Which substitutions help a nanobody against a haloarchaeal PilT domain protein? A mutant-by-mutant walkthrough

The target is a PilT domain protein from Halobacteria, and the binder is a 117-residue nanobody. Residues are numbered sequentially along each chain as shown here, not by an antibody scheme.

Target sequence: MTGSPDRPTVLDTSVLSNFAHVDRIELLDDLPRLATVEAVRTELDAGIETHSYLERAVVALDDDIPVISPSPAAQEVEQHLLKRLDPGEAQALAVADVRNGTIVTDDGDARSIARNRDVPLTGSIGVLVRFVEDDVMSVEDADRYLKRWIDEAGFRSPARDIETFLDE

Starting nanobody, the first parent sequence: EVQLVESGGGLVQTGGSLRLSCTASGSISEFYGFGWYRQVPGTQYELVAGIFDGLGPAYEDSVKGRFTISRDNAKNTLYLQMNSLKPEDTGMYYCAGGKDDFTPDSWGQGTQVTVSS

Here is the predicted structure of the unmutated complex.
Amino acid sequence: MTGSPDRPTVLDTSVLSNFAHVDRIELLDDLPRLATVEAVRTELDAGIETHSYLERAVVALDDDIPVISPSPAAQEVEQHLLKRLDPGEAQALAVADVRNGTIVTDDGDARSIARNRDVPLTGSIGVLVRFVEDDVMSVEDADRYLKRWIDEAGFRSPARDIETFLDE
Amino acid sequence: EVQLVESGGGLVQTGGSLRLSCTASGSISEFYGFGWYRQVPGTQYELVAGIFDGLGPAYEDSVKGRFTISRDNAKNTLYLQMNSLKPEDTGMYYCAGGKDDFTPDSWGQGTQVTVSS
């Protein structure tokens, strides 16, 4: 893929799935240097049979969100990570690591590895908080989406109210 | 497994202060999230204050501006400074953290905070 960003913000499958679930994939375009990886596309494709709303994410990958192919250096990191992580997570984290980017993941093992490798990280709640702070999303909408993720998608959050995570 | 031990609870009057401490038997640097929880009716636990990777400190609305969470990795200790205490703050406070998801997998035994009128 030509034109792939340096220092990308790399989305994993869970984050794309969460935003597809609430039909707000388009908001992800406001993240700087947005990208994902081929293994994540493969996982989204496979998940459509169970969760038809994932079609929205795949369409976005066709149209708006760059999909990065890992370099040989990223492939070496990816192979080590596959011992503990699912394919999408492993490739996303490997690309973020090698390109000095940020991983956006909700998976605990991926977050632990990113921290140990000094790879910047955030997750779905962090994206909601950023969007509220940047006036991309209202507090009310962010709160509703968090609750929908918890109640409808099995998302595990330390708190139900988005205001818990806001400075206010 | 990491064991967490809370201390610092007690009886105070409205307007008073307490400082809760949570000391871990092992390194807490591997926890992606670490926080104080209070038991609510049923068997549910609500987050009072927490520190989570990728986020700033989190506080439930009722304690914002009154409580301050902090950690000292060298001492493997999490602190909750509780100021301007109200009777509504009364409860059993638990320290908890996790290396997986946001769901804690290590819990302390709890420390009682009682705020009298």
């Amino acid at each position: 893929m030509t034109g792939s960003p340096d220092r990308p913000t790399v989305l994993d499958t869970s984050v794309l799935s969460n935003f597809a679930h609430v039909d707000r994939i388009e908001l992800l375009d406001d993240l700087p240097r947005l990208a994902t990886v081929e293994a994540v596309r493969t996982e989204l494709d496979a998940g459509i049979e169970t969760h038809s709303y994932l079609e929205r994410a795949v369409v976005a990958l066709d149209d708006d969100i760059p999909v990065i192919s890992p370099s040989p250096a990223a492939q070496e990191v990816e192979q080590h990570l596959l011992k503990r992580l699912d394919p999408g997570e492993a490739q996303a984290l490997a690309v973020a690591d090698v390109r000095n980017g940020t991983i956006v993941t909700d998976d605990g093992d991926a977050r632990s590895i990113a921290r140990n490798r000094d790879v910047p990280l955030t997750g779905s709640i962090g994206v909601l908080v950023r969007f509220v702070e940047d006036d991309v999303m209202s507090v009310e909408d962010a709160d509703r989406y968090l609750k929908r993720w918890i109640d409808e998608a099995g998302f595990r959050s330390p708190a139900r109210d988005i205001e818990t995570f806001l400075d206010e | 497994e990491v064991q967490l031990v809370e201390s610092g609870g007690g009886l105070v009057q409205t307007g008073g202060s307490l400082r809760l401490s949570c000391t871990a038997s092992g390194s807490i640097s591997e926890f992606y999230g670490f926080g104080w929880y209070r038991q609510v009716p049923g068997t549910q636990y609500e987050l009072v204050a927490g520190i989570f990777d990728g986020l700033g400190p989190a506080y439930e609305d009722s304690v914002k501006g009154r409580f301050t969470i902090s950690r000292d990795n060298a001492k493997n200790t999490l602190y909750l400074q509780m100021n301007s205490l109200k009777p509504e703050d009364t409860g059993m406070y638990y320290c908890a953290g996790g290396k997986d998801d946001f769901t804690p997998d290590s819990w302390g035994q709890g420390t009682q905070v009682t705020v009298s009128s």

The structures and the effects described here are all computed: each effect comes from how a structure prediction model scores the interface, and no experiment has confirmed any of them.

The first mutant combines S29I in CDR1 with F102G in CDR3, and its predicted binding is essentially unchanged, so the parent sequence stays as it is. Position 29 bonds to the target's R115 through its backbone, and I29 keeps that bond. F102 rests against the target's F155, R156, S157 and P158, while G102 only grazes R156 and S157. The binder's K99 also gains a salt bridge with the target's D109, which may offset some of the lost contact.

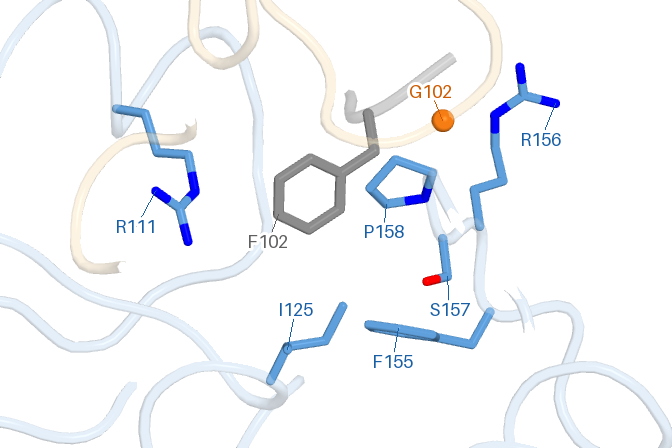
Close-up of F102G, with the old side chain in gray, the new one in orange and the target's R111, I125, F155, R156, S157 and P158 in blue. Here and below, any dashes link polar atoms that lie close in one sampled model; only those that persist from model to model count as bonds in the text.

The F52H + L55A mutant changes two CDR2 residues and ranks far lower than the parent sequence, so neither substitution is kept. In the parent, F52 lies against the target's P158, and L55 sits against I125 and F165. The model no longer places the mutant reliably, so there are no new contacts to read. Both substitutions reduce hydrophobic bulk facing a greasy patch, which probably hurts, but the pair can't be separated.

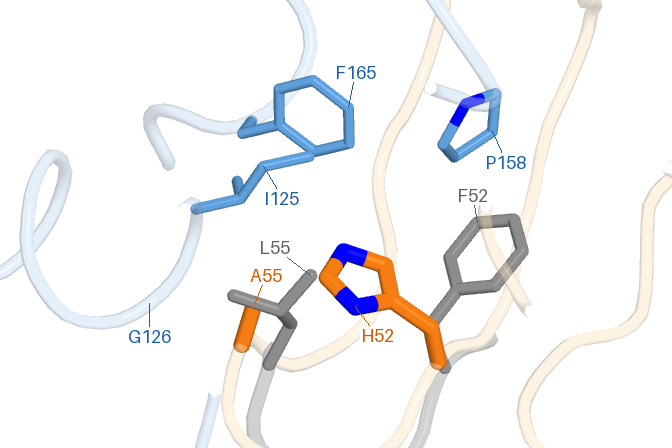
Close-up of F52H and L55A, with the target's I125, G126, P158 and F165.

D100Y + T103R, both in CDR3, underperforms the parent sequence in silico and is dropped. D100 starts near the target's D109, an unfavorable pairing of like charges, and T103 makes only slight contact with R156. Removing the negative charge at 100 looks sensible on paper, yet the predicted pose becomes unreliable. R103 would bring a positive charge towards a region that already holds R156, which may contribute, though the contacts can't confirm it.

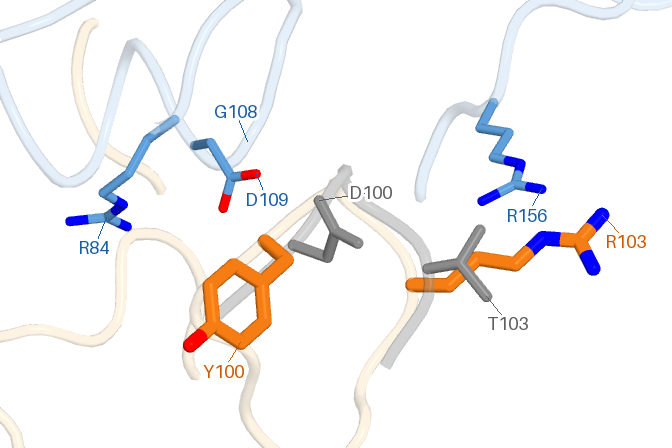
Close-up of D100Y and T103R, with the target's R84, G108, D109 and R156.

Y32N in CDR1 + G54E in CDR2 ranks higher than the parent sequence, and both substitutions are carried forward. Y32 had been stacked on the target's R111. N32 instead uses its side chain to hydrogen-bond with R115 and with the backbone of G108. G54 had little contact with L121 and T122, whereas E54 forms a salt bridge with R111 and sits against T122. The binder's D101 loses its salt bridge with R156, but its D100 is no longer close to D109. An acid facing an arginine is a likely part of the gain, though the two substitutions were only tested together.

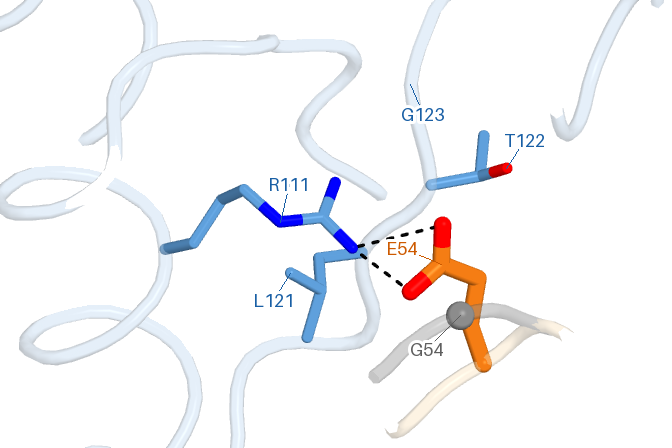
Close-up of G54E, with the target's R111, L121, T122 and G123.

With D53R in CDR2 + K99R in CDR3, predicted binding is unchanged for practical purposes, and the parent sequence stands. D53 has a salt bridge with the target's R115; R53 still touches R115 but now sets like charges side by side. K99 is paired with D109, and R99 has no steady contact. N32 also loses its hydrogen bonds. On the other side of the ledger, the binder's D101 picks up a salt bridge with R115, which may compensate for some of this.

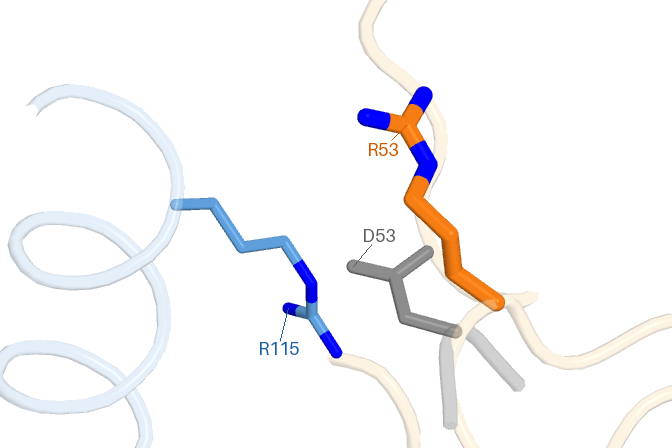
Close-up of D53R, with the target's R115.

E30D in CDR1 + K99Y in CDR3 ranks far lower, and the parent sequence is retained. E30 makes only light contact with the target's S112 and R115, while K99 lies near R84 and has a salt bridge with D109. Y99 has no charge to offer D109, a plausible cost. However, the mutant has no dependable predicted pose, and the contacts don't show which substitution matters.

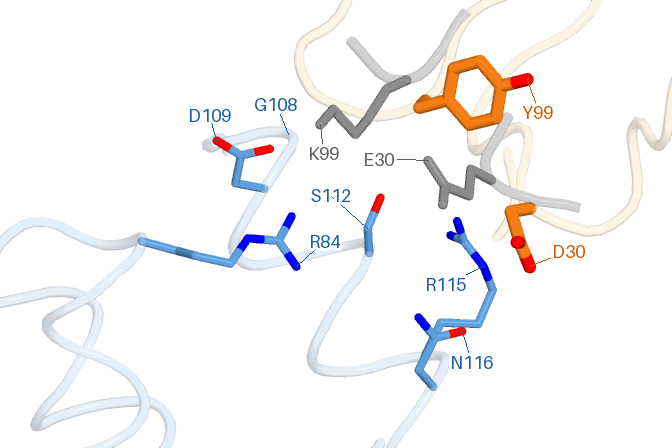
Close-up of E30D and K99Y, with the mutant laid onto the earlier design's pose, beside the target's R84, G108, D109, S112, R115 and N116.

D53E in CDR2 + T103E in CDR3 outperforms the parent sequence in silico, and both substitutions are kept. D53 has a salt bridge with the target's R115; E53 still lies against R115 but without that salt bridge. T103 rests on R156, and E103 adds a salt bridge to it. Elsewhere, D101 now has a salt bridge with R115, while N32 gives up its bond to the backbone of G108 and settles against R115. New acid-to-arginine pairing probably helps, but the pair doesn't reveal how much each substitution contributes.

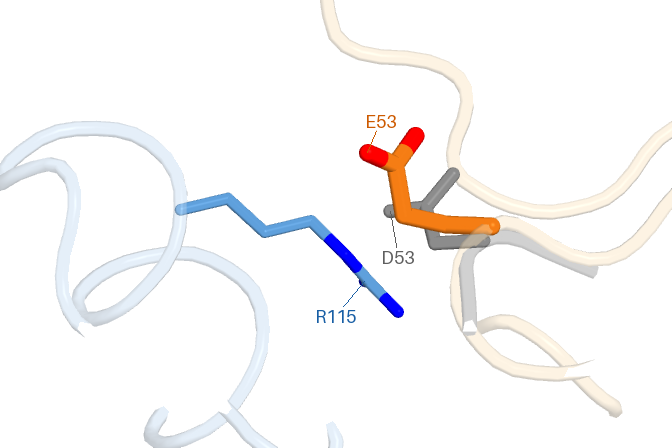
Close-up of D53E, with the target's R115.

E53D + E54G returns both CDR2 positions to their starting residues, and it ranks far lower, so the parent sequence keeps its two glutamates. D53 regains a salt bridge with the target's R115 and adds a backbone hydrogen bond to R111. E54, however, had a salt bridge with R111, a side-chain bond to T122, another to the backbone of G123, and contact with L121 and T122. G54 has no side chain to make any of these, and D101 also loses its salt bridge with R115. The lost E54 contacts are the likeliest reason, though not an isolated one.

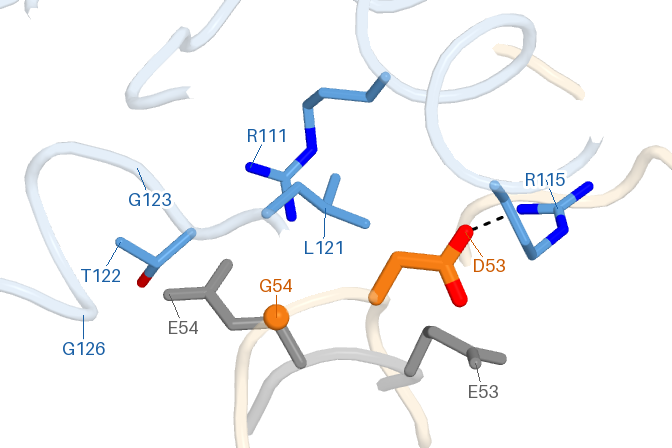
Close-up of E53D and E54G, with the target's R111, R115, L121, T122, G123 and G126.

K99R + F102S, both in CDR3, underperforms by a wide margin in silico and is not kept. R99 gains a salt bridge with the target's D109 but stays near the like-charged R84. F102 had been lying against I125 and P158; S102 meets R156 and S157 instead. The binder's L47 also leaves P158, and D101 loses R115. Losing an aromatic ring from a hydrophobic spot may be costly here, but F102G was tolerated in the original sequence, so the effect seems to depend on the surrounding residues.

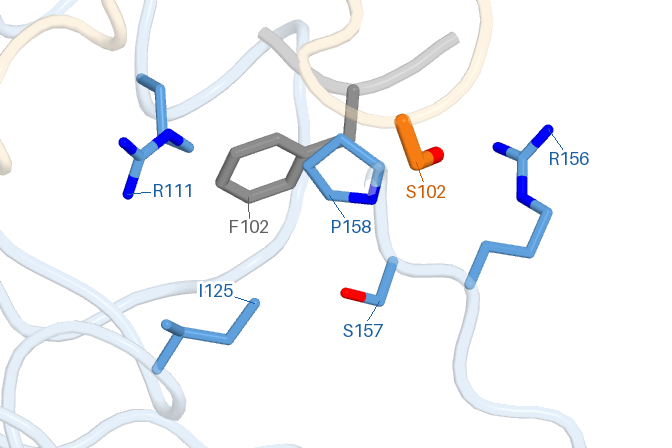
Close-up of F102S, with the target's R111, I125, R156, S157 and P158.

E54V + L55F in CDR2 ranks far lower than the parent sequence and is discarded. V54 still touches the target's R111, L121 and T122, but the salt bridge and both hydrogen bonds of E54 are gone. F55 keeps I125 and F165 and also reaches G126, so contact alone doesn't account for the drop. D101 loses its salt bridge with R115 as well. The missing charge at 54 is a reasonable suspect.

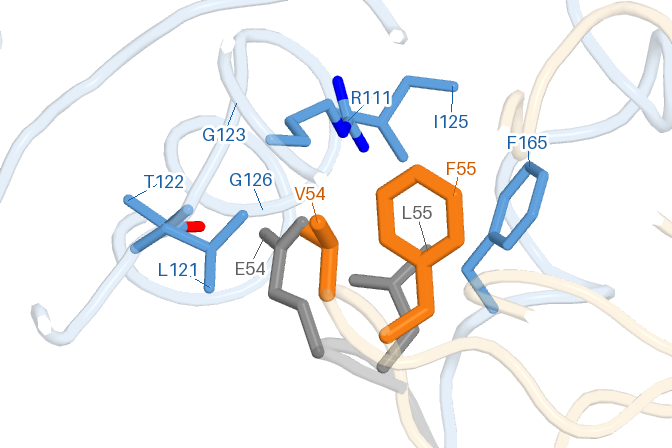
Close-up of E54V and L55F, with the target's R111, L121, T122, G123, I125, G126 and F165.

For E54Y + L55I, at the same two CDR2 positions, predicted binding is again greatly reduced, and the parent sequence remains. Y54 spreads over the target's R111, L121, T122, G123 and G126, yet it has neither the salt bridge nor the hydrogen bonds of E54. I55 retains the contacts of L55 with I125 and F165. E53 gains a salt bridge with R115 while D101 loses its own. As with V54, the lost charge is a likely factor, and the paired change at 55 leaves some doubt.

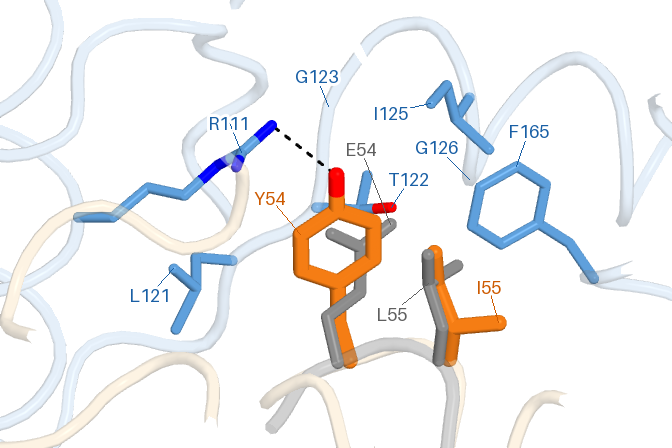
Close-up of E54Y and L55I, with the target's R111, L121, T122, G123, I125, G126 and F165.

D101E in CDR3, a single substitution, ranks higher and joins the parent sequence. D101 already has salt bridges with the target's R111 and R115, and E101 keeps both. The only listed gain is that the binder's F102 now rests against R111. Because nothing else changes, the improvement belongs to this substitution. The longer acid may simply suit the spot better, but the contacts explain little of it.

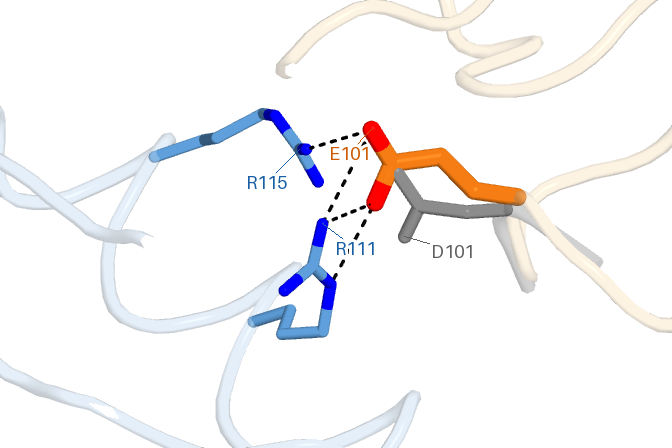
Close-up of D101E, with the target's R111 and R115.

F52Q + E53F in CDR2 sends the mutant far down the ranking, and the parent sequence is unchanged. F52 lies against the target's P158, and E53 against R115. The swap puts a polar group where the ring was and a neutral ring where the acid was, a poor match for both neighbors. The predicted pose is unreliable, so that remains an inference about the pair.

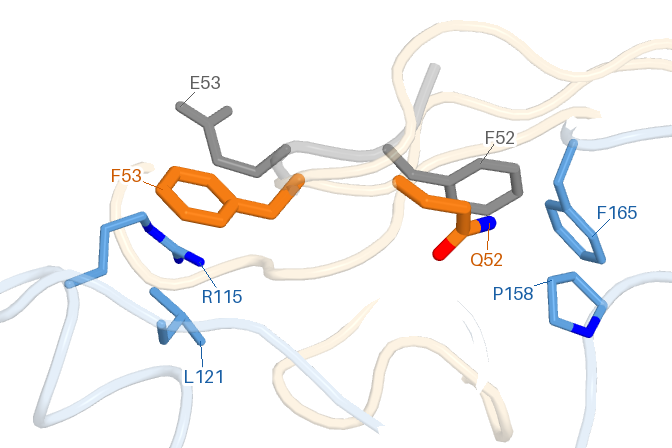
Close-up of F52Q and E53F, with the target's R115, L121, P158 and F165.

N32D in CDR1 + E54D in CDR2 also ranks far lower and goes no further. On contacts alone this is surprising: D32 gains salt bridges with the target's R111 and R115, and D54 keeps the salt bridge with R111 and the bonds to T122 and G123. In exchange, E101 loses its salt bridge with R115, and K99 moves away from S112. These shifts don't fully explain so large a drop.

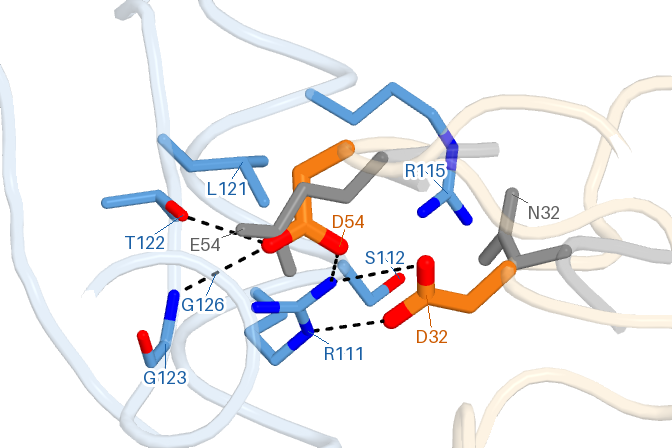
Close-up of N32D and E54D, with the target's R111, S112, R115, L121, T122, G123 and G126.

L55F in CDR2 + E101L in CDR3 underperforms heavily in silico, and the parent sequence stands. F55 again touches the target's I125, G126 and F165. L101 loses both salt bridges, to R111 and R115, and has only faint contact with P158. E54 also loses its contact with L121 and its bond to T122. Replacing an acid between two arginines with a neutral side chain is the probable main cost, although L55F came with it.

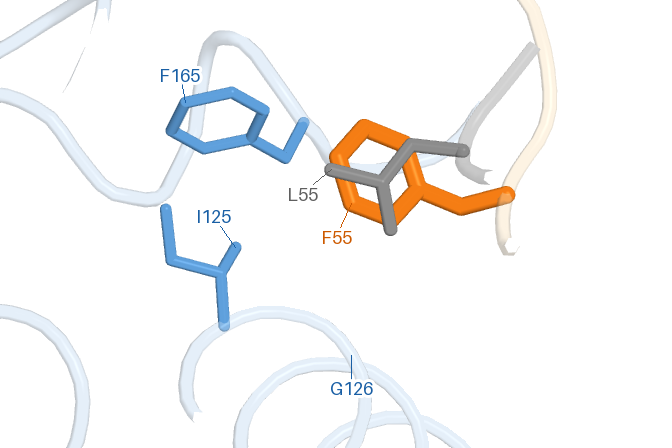
Close-up of L55F, with the target's I125, G126 and F165.

That was the last mutant. The overall best is the parent sequence as it stood after D101E: the starting nanobody plus Y32N + D53E + G54E + D101E + T103E. It ranks far higher than the start, and the model is confident of its interface.

Final sequence: EVQLVESGGGLVQTGGSLRLSCTASGSISEFNGFGWYRQVPGTQYELVAGIFEELGPAYEDSVKGRFTISRDNAKNTLYLQMNSLKPEDTGMYYCAGGKDEFEPDSWGQGTQVTVSS

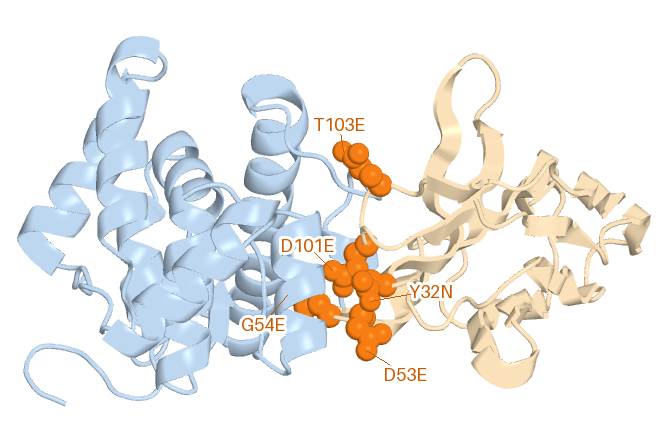
The whole final complex, with the target in pale blue, the nanobody in pale orange and the side chains that differ from the start as orange spheres.

So what does this target want from a binder? The predictions favor acids facing its arginines. Glutamate at 101 is the clearest case, since it ranks above aspartate in a single-substitution test. Glutamate at 54, facing R111, T122 and G123, is strongly suggested: G, V, Y and D there all rank far lower, though always with a partner substitution. Glutamate at 103, near R156, and at 53, near R115, arrived together in a higher-ranking mutant, so their separate shares are unknown. Position 53 looks more forgiving, as D53R cost nothing measurable in an earlier parent sequence.

The greasy part of the site, P158, I125 and F165, favors hydrophobic side chains of the right shape. Keep F52 and L55: every mutant that changed either one ranks far lower, even when F or I at 55 preserved the contacts, but none tested them alone. F102 is worth keeping too, with the caveat that glycine was tolerated early on. At 32, asparagine is the safer choice over tyrosine or aspartate, again judged only from pairs. K99 gained nothing from arginine or tyrosine. L47, A58, Y59 and K64 also touch the target in the final model, but they were never varied, so their importance is untested.

What to avoid, then, is neutral side chains in place of the acids at 54 and 101, polar or smaller ones at 52 and 55, and the assumption that more contact means a better rank.